A binder for this site had to solve a mixed chemical problem. The surface ran across helices, a strand and loops, placing aromatic and aliphatic side chains among charged lysines and glutamates. Covering the greasy parts could pay, but any polar group stripped of water along the way would need a new partner.

The target was threonylcarbamoyl-AMP synthase from Dorcoceras hygrometricum, possibly just one domain of it: MEDYAQEAVKVVKVGKVITVPTDTLYGFACSMDAVHRIYEIKGRKYTSPLAICVGDVEDIQHFVVTDHLPNGLLNSLLPGPVTLVLRRGVSSILEKSLNSGLESIGVRVPDCNFIRLIARGSGSALALTSANLSGHTSSLDIKDFENLWKYCAYIYDGGVIPSDRAGSRVVDLTEP

The starting binder was this nanobody: EVQLVESGGGLVQAGGSLRLSCVASGITDSGGNMAWYRQPPGNERDWVATIIGGLTSYADSVKGRFTVSRDNAKNTLYLQMNSLEPEDTATYYCWDAIDDIWGQGTLVTVSS

The two are predicted to dock like this:
């Protein structure tokens, strides 16, 4: 039986947005070159930084500056419900239009195999944001954002995410 | 390689009903977003209804009157339209989000 993750990779690679469960909230995910679709969904003047979802902790260094961090720090925080804010750096392979030229970006390796498999299969990282309109309540159930379903090529329903979860914890690692 | 063909349009009096069909040739994906849009004469194409997985969503103007459904065995998307109003007059298009393809449209005319 083929894994839903492999089908999701194909959908993402053709530039479509999907809904996926994470370890915190439902998210909208797409490839880096389709990030404009997320901005369209989230609303005019959406300026909040998007996160990227990386499939494996060891691959984070391809996207952001990590050489100032203590050994083992990344593996102590990730995978998990944490967004690490890190500097993009000059050697980053991330799309330049991501986050409107901001020097830093949020990085996630969620404790959720499904989205990690999709990130790995994409060959890079996924653009990731919460599945809600900007400034609205976080989404723990796909029914919480019914008005946004029409923008998604596929919805991956993982059930109700436990109500005791807020969004991810943000940890700023741009400086030592 | 996927083609969508709509049918079921026609002339109907206000208050009447029609059922539109959209037959997909080629692959079907029971979980993907399929939708109905409509384009009133001289206007932009407007979203009407979406079915994605087993979930349905509707534009406010058609809620309670229109029902979208899908028969995966027949690769067919349906739009049941009840309590039709003259403002529902439009060409109705079927859309498959994953392949980003449109049908050719079927005209619905609602007379007063």
């Amino acid at each position: 039986m083929e894994d839903y993750a492999q089908e999701a990779v194909k959908v993402v690679k053709v530039g479509k947005v999907i809904t996926v469960p994470t370890d915190t909230l439902y998210g909208f995910a797409c490839s880096m070159d389709a990030v404009h679709r997320i901005y369209e969904i989230k609303g005019r003047k959406y300026t909040s930084p998007l996160a990227i979802c990386v499939g494996d902790v060891e691959d984070i260094q391809h996207f952001v500056v990590t050489d100032h961090l203590p050994n083992g720090l990344l593996n102590s925080l990730l995978p998990g419900p944490v967004t690490l804010v890190l500097r993009r750096g000059v050697s980053s392979i991330l799309e330049k239009s991501l986050n409107s030229g901001l020097e830093s970006i949020g990085v996630r390796v969620p404790d959720c195999n499904f989205i990690r498999l999709i990130a790995r299969g994409s060959g890079s990282a996924l653009a990731l944001t919460s599945a809600n309109l900007s400034g609205h309540t976080s989404s723990l159930d796909i029914k919480d954002f019914e008005n946004l379903w029409k923008y998604c090529a596929y919805i991956y329903d993982g059930g109700v995410i436990p109500s005791d979860r807020a969004g991810s914890r943000v940890v700023d690692l741009t400086e030592p | 390689e996927v083609q969508l063909v709509e049918s079921g349009g026609g002339l109907v009096q206000a208050g009447g009903s029609l059922r539109l069909s959209c037959v997909a040739s080629g692959i079907t994906d029971s979980g993907g977003n399929m939708a109905w849009y409509r384009q009133p004469p001289g206007n932009e194409r407007d979203w009407v209804a979406t079915i994605i997985g087993g979930l349905t969503s509707y534009a406010d103007s058609v809620k309670g009157r229109f029902t979208v459904s899908r028969d995966n065995a027949k690769n067919t998307l349906y739009l049941q339209m009840n309590s039709l109003e003259p403002e529902d007059t439009a060409t109705y298009y079927c859309w498959d989000a994953i392949d980003d393809i449109w049908g050719q449209g079927t005209l619905v005319t609602v007379s007063s």

Nothing here was measured in a lab, and every structure and binding effect was a computational prediction. Residues are numbered sequentially along each chain, without an antibody numbering scheme.

At the start, the binder's CDR2 loop lay against the target's Ile142, Trp149, Tyr154 and Ile155, while framework Trp47 leaned on target Lys150. CDR1 supplied hydrogen bonds, and Asp100 in CDR3 formed a salt bridge with target Lys16. Each trial mutated the best design so far, called the parent.

The first trial was L55Q/I98H. In CDR2, Leu55 rested on the target's Ile142, Trp149 and Ile155, and in CDR3, Ile98 touched target Tyr154. The variant scored far below the parent and had no reliable pose. Both mutations put polar groups where hydrocarbon had been, which probably weakened the packing, though their effects could not be separated.

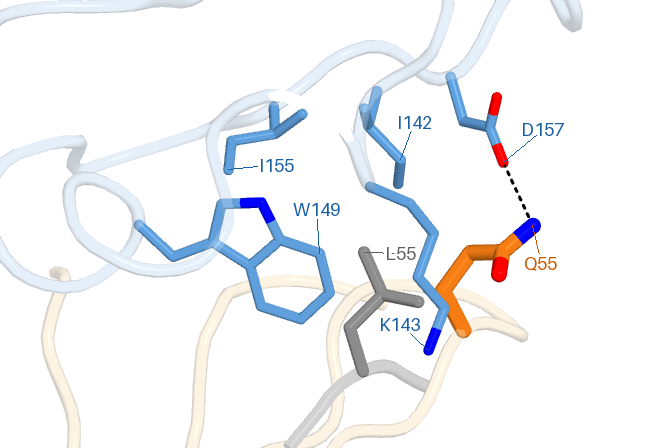
L55Q near target Ile142, Trp149 and Ile155, with the old side chain gray, the new one orange and target residues blue. Here and below, any dashes link polar atoms that lie close in one sampled model; a bond that most other predictions lack is treated as absent in the text.

Next came G31R/G54R. Gly31 in CDR1 only grazed target Tyr154, and Gly54 in CDR2 had no lasting contact. Computed binding went up, and the pair was carried forward. Arg31 now lay against Tyr154, while binder Ile52 lost touch with that ring and Arg54 found no steady partner. The added reach at position 31 was a plausible reason, but neither arginine was tested alone.

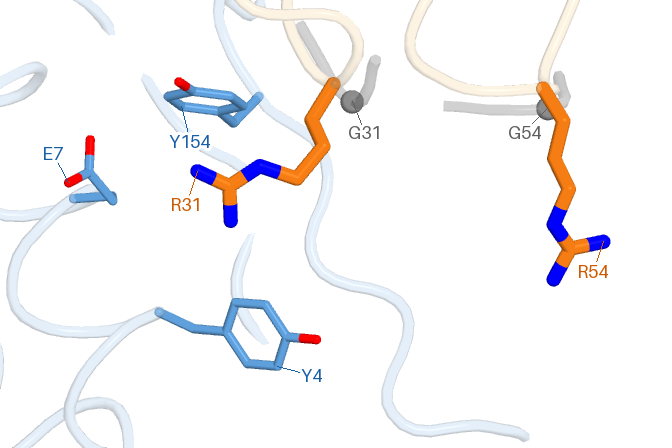
G31R/G54R with target Tyr4, Glu7 and Tyr154.

T50H/L55F placed rings at two CDR2 positions, where Thr50 had touched target Lys150 and Leu55 its hydrophobic patch. This was a far poorer predicted binder, with no dependable placement on the target. Either ring may have been too bulky for the space.

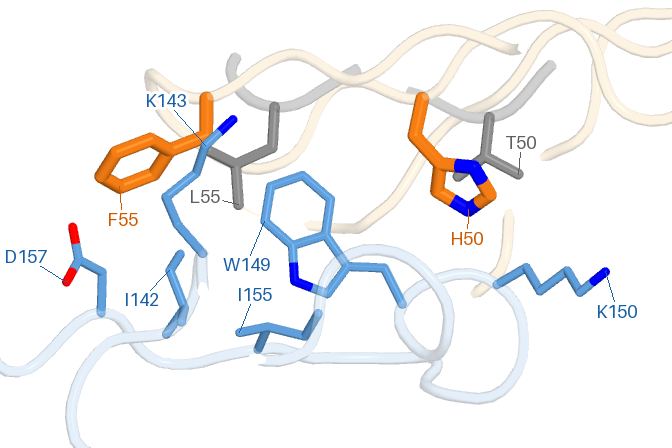
T50H/L55F with target Ile142, Trp149, Lys150 and Ile155.

The fourth trial combined N33L/I98M. Asn33 in CDR1 hydrogen-bonded to the backbone of target Lys150 and Cys152, and it met Ala153 through both packing and a backbone-to-backbone hydrogen bond. Ile98 sat against target Val11, Ala153 and Tyr154. Computed binding fell sharply, and the pose became uncertain. Leucine's side chain cannot form hydrogen bonds, a likely cost, although the methionine may also have contributed.

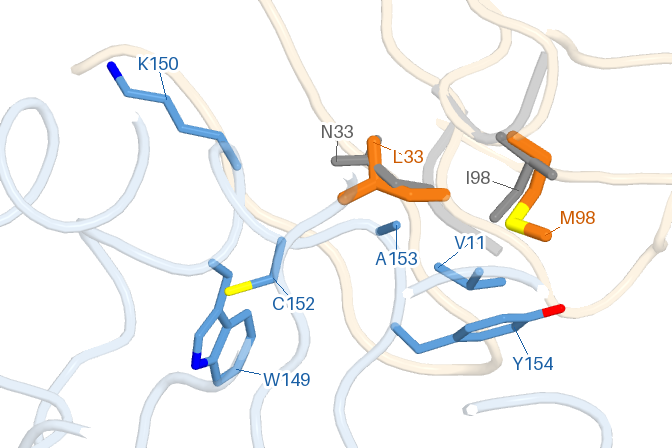
N33L/I98M laid onto the parent's pose, with target Val11, Lys150, Cys152 and Ala153.

D99N swapped an acid for an amide at a CDR3 position with no steady target contact. The variant scored above the parent and replaced it. Asn99 made no steady contact either, so the contacts did not explain the gain. Removing a negative charge might have altered the loop's shape or its longer-range electrostatics.

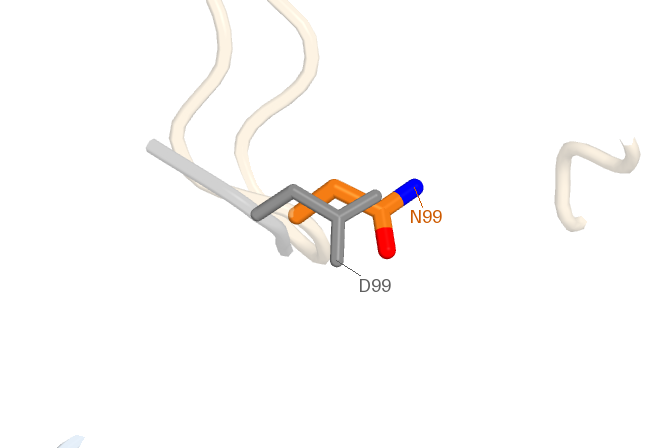
D99N, with no target residue close enough to draw.

N33Y changed only the asparagine that hydrogen-bonded to the backbone of target Lys150 and Cys152. The result was a much poorer predicted binder without a trustworthy pose. Tyrosine can form hydrogen bonds, but its hydroxyl sits at the far end of a large ring. Taken with the leucine variant, this suggested a need for a compact polar group.

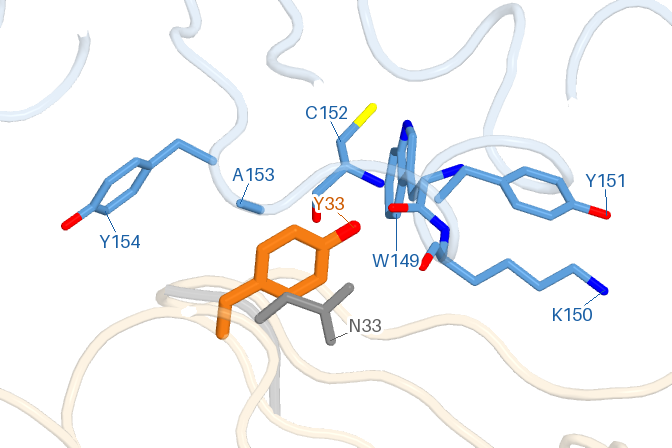
N33Y laid onto the parent's pose, with target Lys150, Cys152 and Ala153.

With L55I, the leucine on target Ile142, Trp149 and Ile155 became its isomer. Computed binding dropped steeply, and no convincing pose emerged. Isoleucine is similarly greasy but branches closer to the backbone, so shape probably mattered here as well as hydrophobicity.

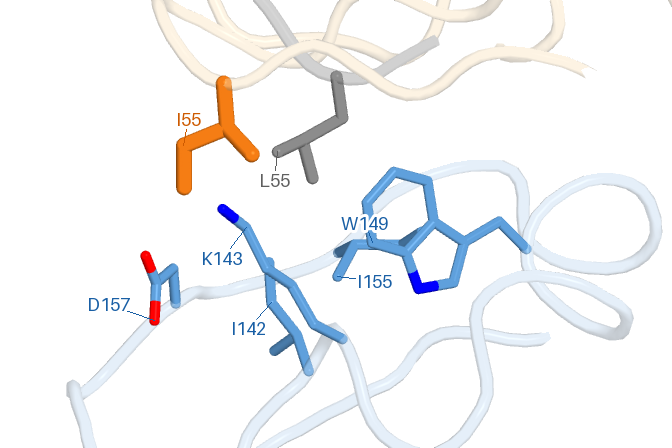
L55I with target Ile142, Trp149 and Ile155.

R31G/R54G restored both glycines. In the current parent, Arg31 touched target Tyr4 and Tyr154 and formed a salt bridge with Glu7, while Arg54 still had no steady partner. The reversion scored below the parent. Gly31 only brushed Tyr154, and binder Ile52 regained that ring. Binder Ala97 traded a backbone hydrogen bond to target Lys16 for packing on Ala153. The arginine pair was thus supported again, with the contacts pointing toward Arg31.

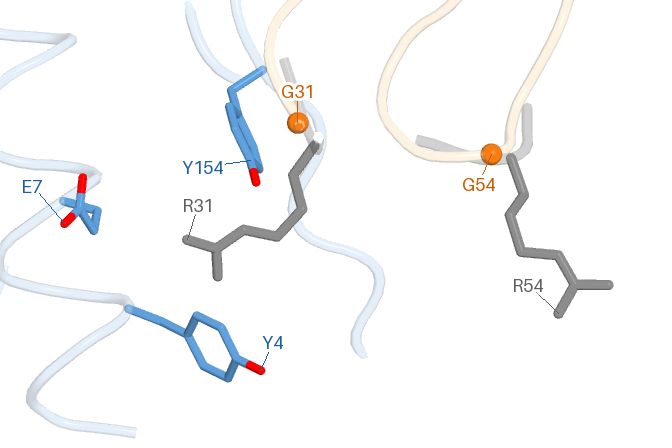
R31G/R54G with target Tyr4, Glu7 and Tyr154.

I52M/L55R altered two CDR2 residues that shared the target's Trp149 and Ile155, with Leu55 also reaching Ile142. Computed binding went far down, leaving the pose unresolved. A flexible methionine and a charged arginine may have fitted this patch less snugly than the branched originals.

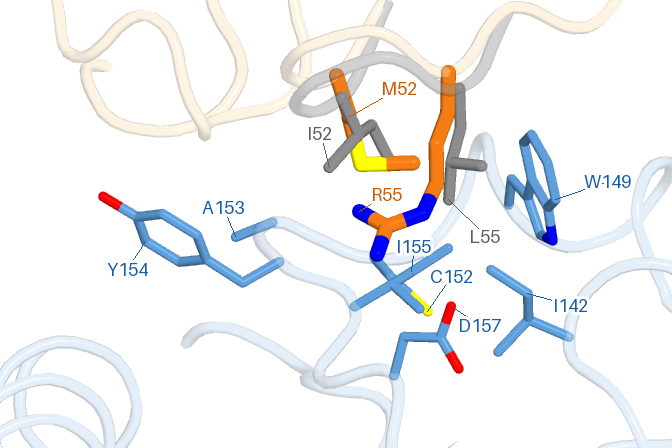
I52M/L55R with target Ile142, Trp149, Tyr154 and Ile155.

I52F, on its own, put an aromatic ring in place of the isoleucine touching target Trp149 and Ile155. It scored far below the parent and could not be placed with confidence. A nearby tryptophan might invite stacking, but the ring apparently did not fit the space.

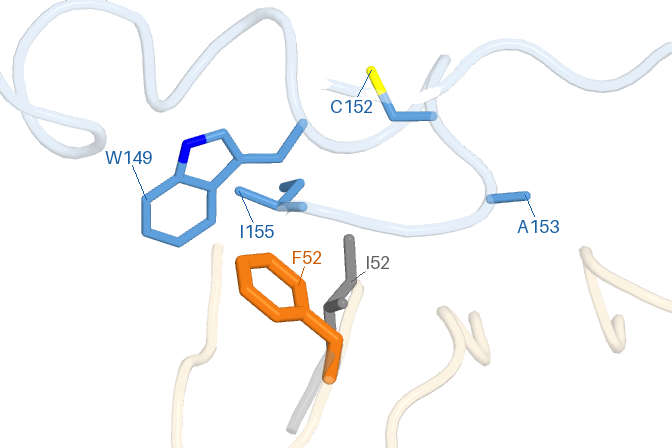
I52F with target Trp149, Cys152, Ala153 and Ile155.

In I52V/L55Y, one of the residues covering target Trp149 and Ile155 shrank while the other grew. The design was a far poorer predicted binder, again lacking a reliable pose. Valine could have left a gap, or tyrosine could have crowded the patch.

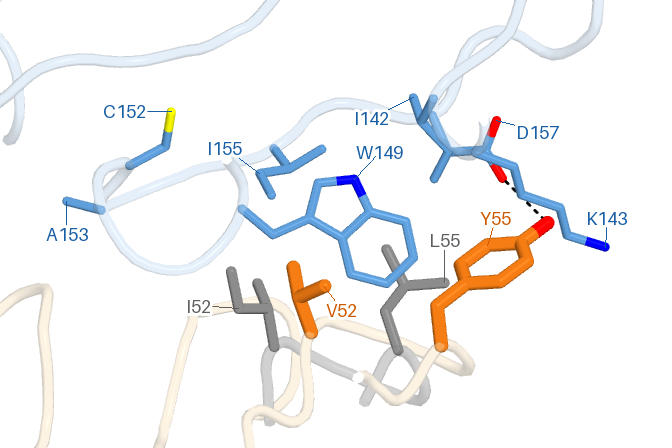
I52V/L55Y with target Ile142, Trp149 and Ile155.

L55R/I98L followed, changing Leu55 on its hydrophobic patch and Ile98 on target Val11, Ala153 and Tyr154. Computed binding went down by a wide margin, and there was no credible pose to inspect. Disturbing two separate packing sites may have cost too much.

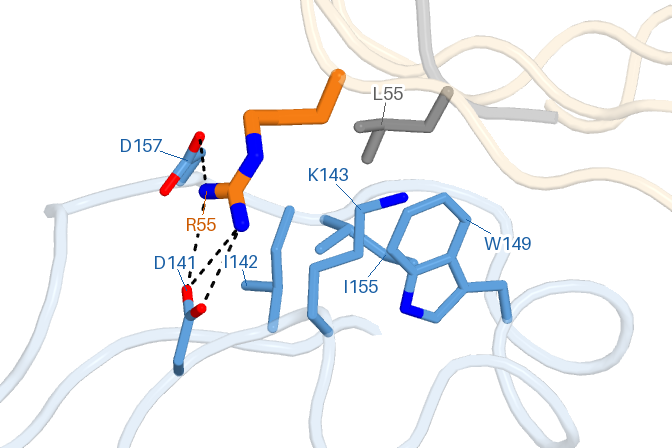
L55R with target Asp141, Ile142, Trp149, Ile155 and Asp157.

T28I/D29S turned to CDR1. Thr28 had no lasting contact, whereas Asp29 packed against and hydrogen-bonded to target Tyr154 but also sat near the like charge of Glu7. This was a better predicted binder and became the parent. Ile28 made no steady contact, and Ser29 only skimmed Glu7. On the binder, Arg31 and Ile98 left Tyr154, Ile52 returned to it, and Ala97 exchanged its hydrogen bond to Lys16 for contact with Ala153. Relief of charge repulsion may have outweighed the lost hydrogen bonds, though a contribution from Ile28 could not be excluded.

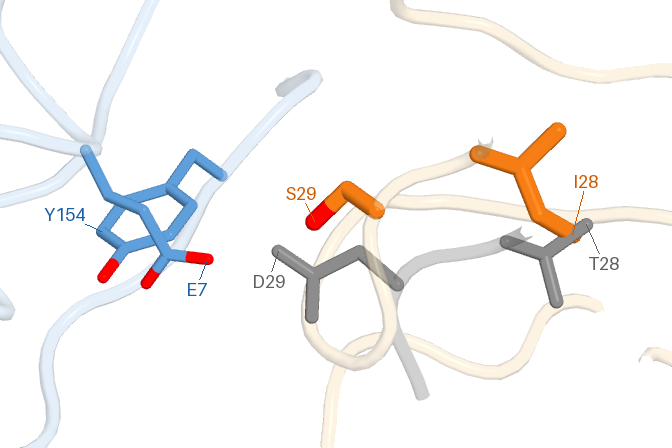
T28I/D29S with target Glu7 and Tyr154.

L55R/I98L was then tried on this new parent, where Leu55 still covered target Ile142, Trp149 and Ile155 and Ile98 touched Val11 and Ala153. It scored far below the parent. This time there was a pose: Arg55 formed salt bridges with target Asp141 and Asp157 and lay against Ile142 and Lys143, having left Trp149 and Ile155. Leu98 kept only Val11. Binder Asn33 shifted a hydrogen bond from Lys150 to the Trp149 backbone, Trp47 lost Lys150, and Ile52 lost Tyr154. The salt bridges, along with contacts gained by binder Ser29 and Thr50, apparently could not repay the disrupted packing.

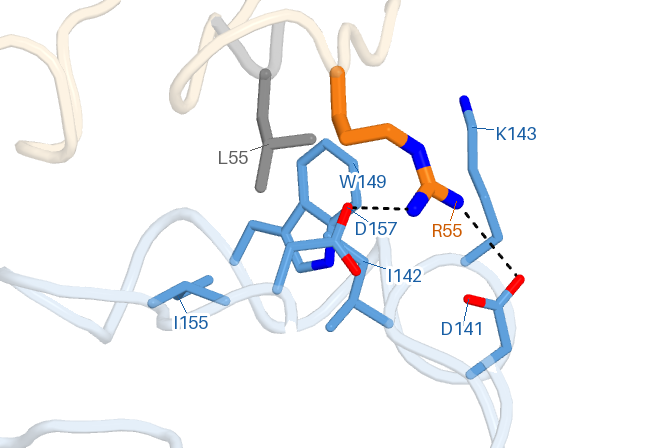
L55R with target Asp141, Ile142, Lys143, Trp149, Ile155 and Asp157.

I52K introduced a positive charge where isoleucine met target Trp149, Tyr154 and Ile155. Computed binding plunged, and no firm pose was found. Lysine probably matched the space poorly, and burying its charge would have been costly.

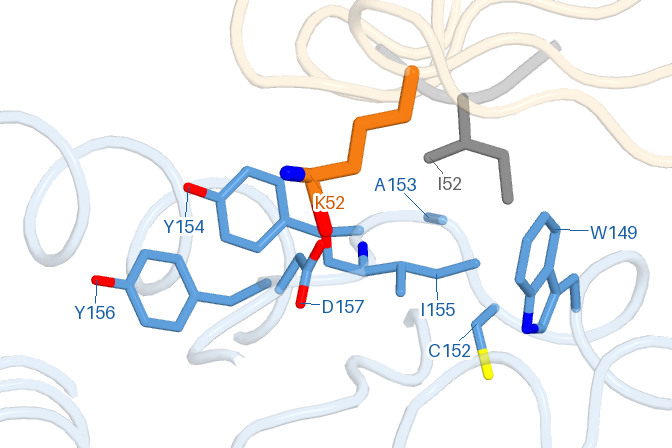
I52K with target Trp149, Tyr154, Ile155 and Asp157.

I52L moved a methyl branch in the same residue, nestled against Trp149, Tyr154 and Ile155. The variant was a much poorer predicted binder. Leu52 kept those partners and added target Cys152, but binder Leu55 lost Ile155. Arg31 gave up its salt bridge to Glu7 while gaining Tyr154 packing and a backbone hydrogen bond with Ile155, and Ser29 hydrogen-bonded to Glu7. The different shape seemed to displace its neighbors in ways that the extra contacts did not offset.

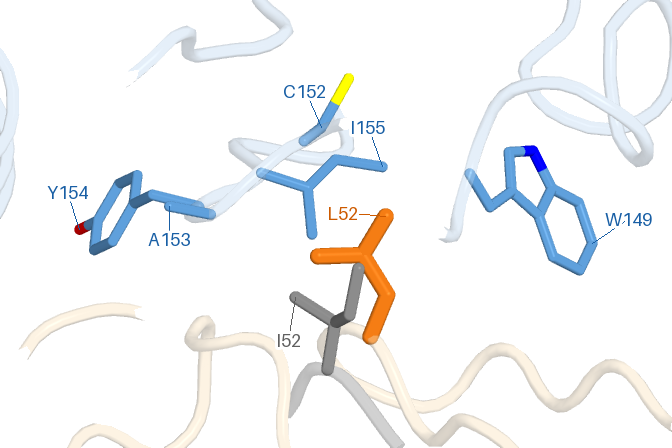
I52L with target Trp149, Cys152, Tyr154 and Ile155.

I98L alone changed the CDR3 isoleucine resting on target Val11 and Ala153. It scored below the parent. Leu98 held Val11 but lost Ala153, perhaps because its branch sat farther from the backbone. The drop was smaller than for L55R/I98L on the same parent, implying that Arg55 had added a penalty of its own.

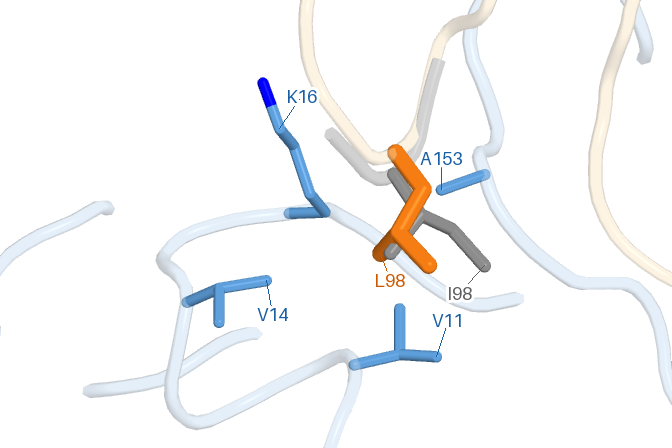
I98L with target Val11, Val14, Lys16 and Ala153.

The best design overall carried T28I/D29S/G31R/G54R/D99N. It scored far above the start, and its interface was predicted with confidence.

Its sequence was: EVQLVESGGGLVQAGGSLRLSCVASGIISSRGNMAWYRQPPGNERDWVATIIGRLTSYADSVKGRFTVSRDNAKNTLYLQMNSLEPEDTATYYCWDAINDIWGQGTLVTVSS

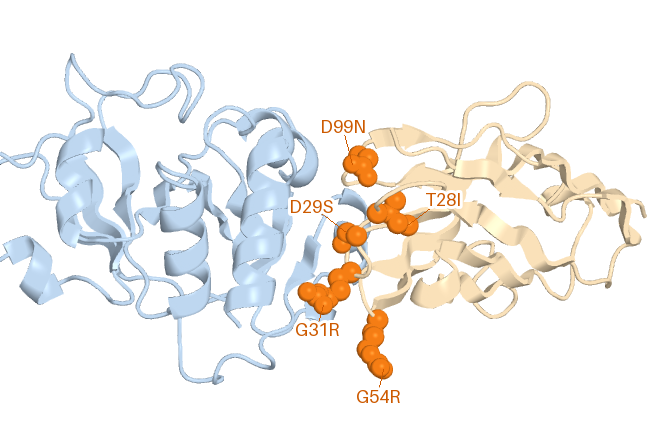
The final complex, with the target pale blue, the binder pale orange and side chains that differ from the start as orange spheres.

The predictions favored a precisely shaped aliphatic pair over the target's Ile142, Trp149, Tyr154 and Ile155: isoleucine at binder position 52 and leucine at 55. They also favored the small amide of Asn33 against the target backbone at Lys150 and Cys152, and Ile98 spanning Val11 and Ala153. Binder Trp47, Ser57 and Asp100 held their contacts with Lys150, Trp149 and Lys16, respectively, but were never varied.

Room for predicted improvement lay around that core. Near target Glu7, the preferred designs had a long, positive side chain at binder position 31 and a neutral one at 29, although each arrived with a second mutation. Asparagine was also favored over aspartate at 99. The changes to avoid were rings, charges and even isomer swaps at 52 and 55, bulk at 33, and new salt bridges bought at the expense of close hydrophobic packing.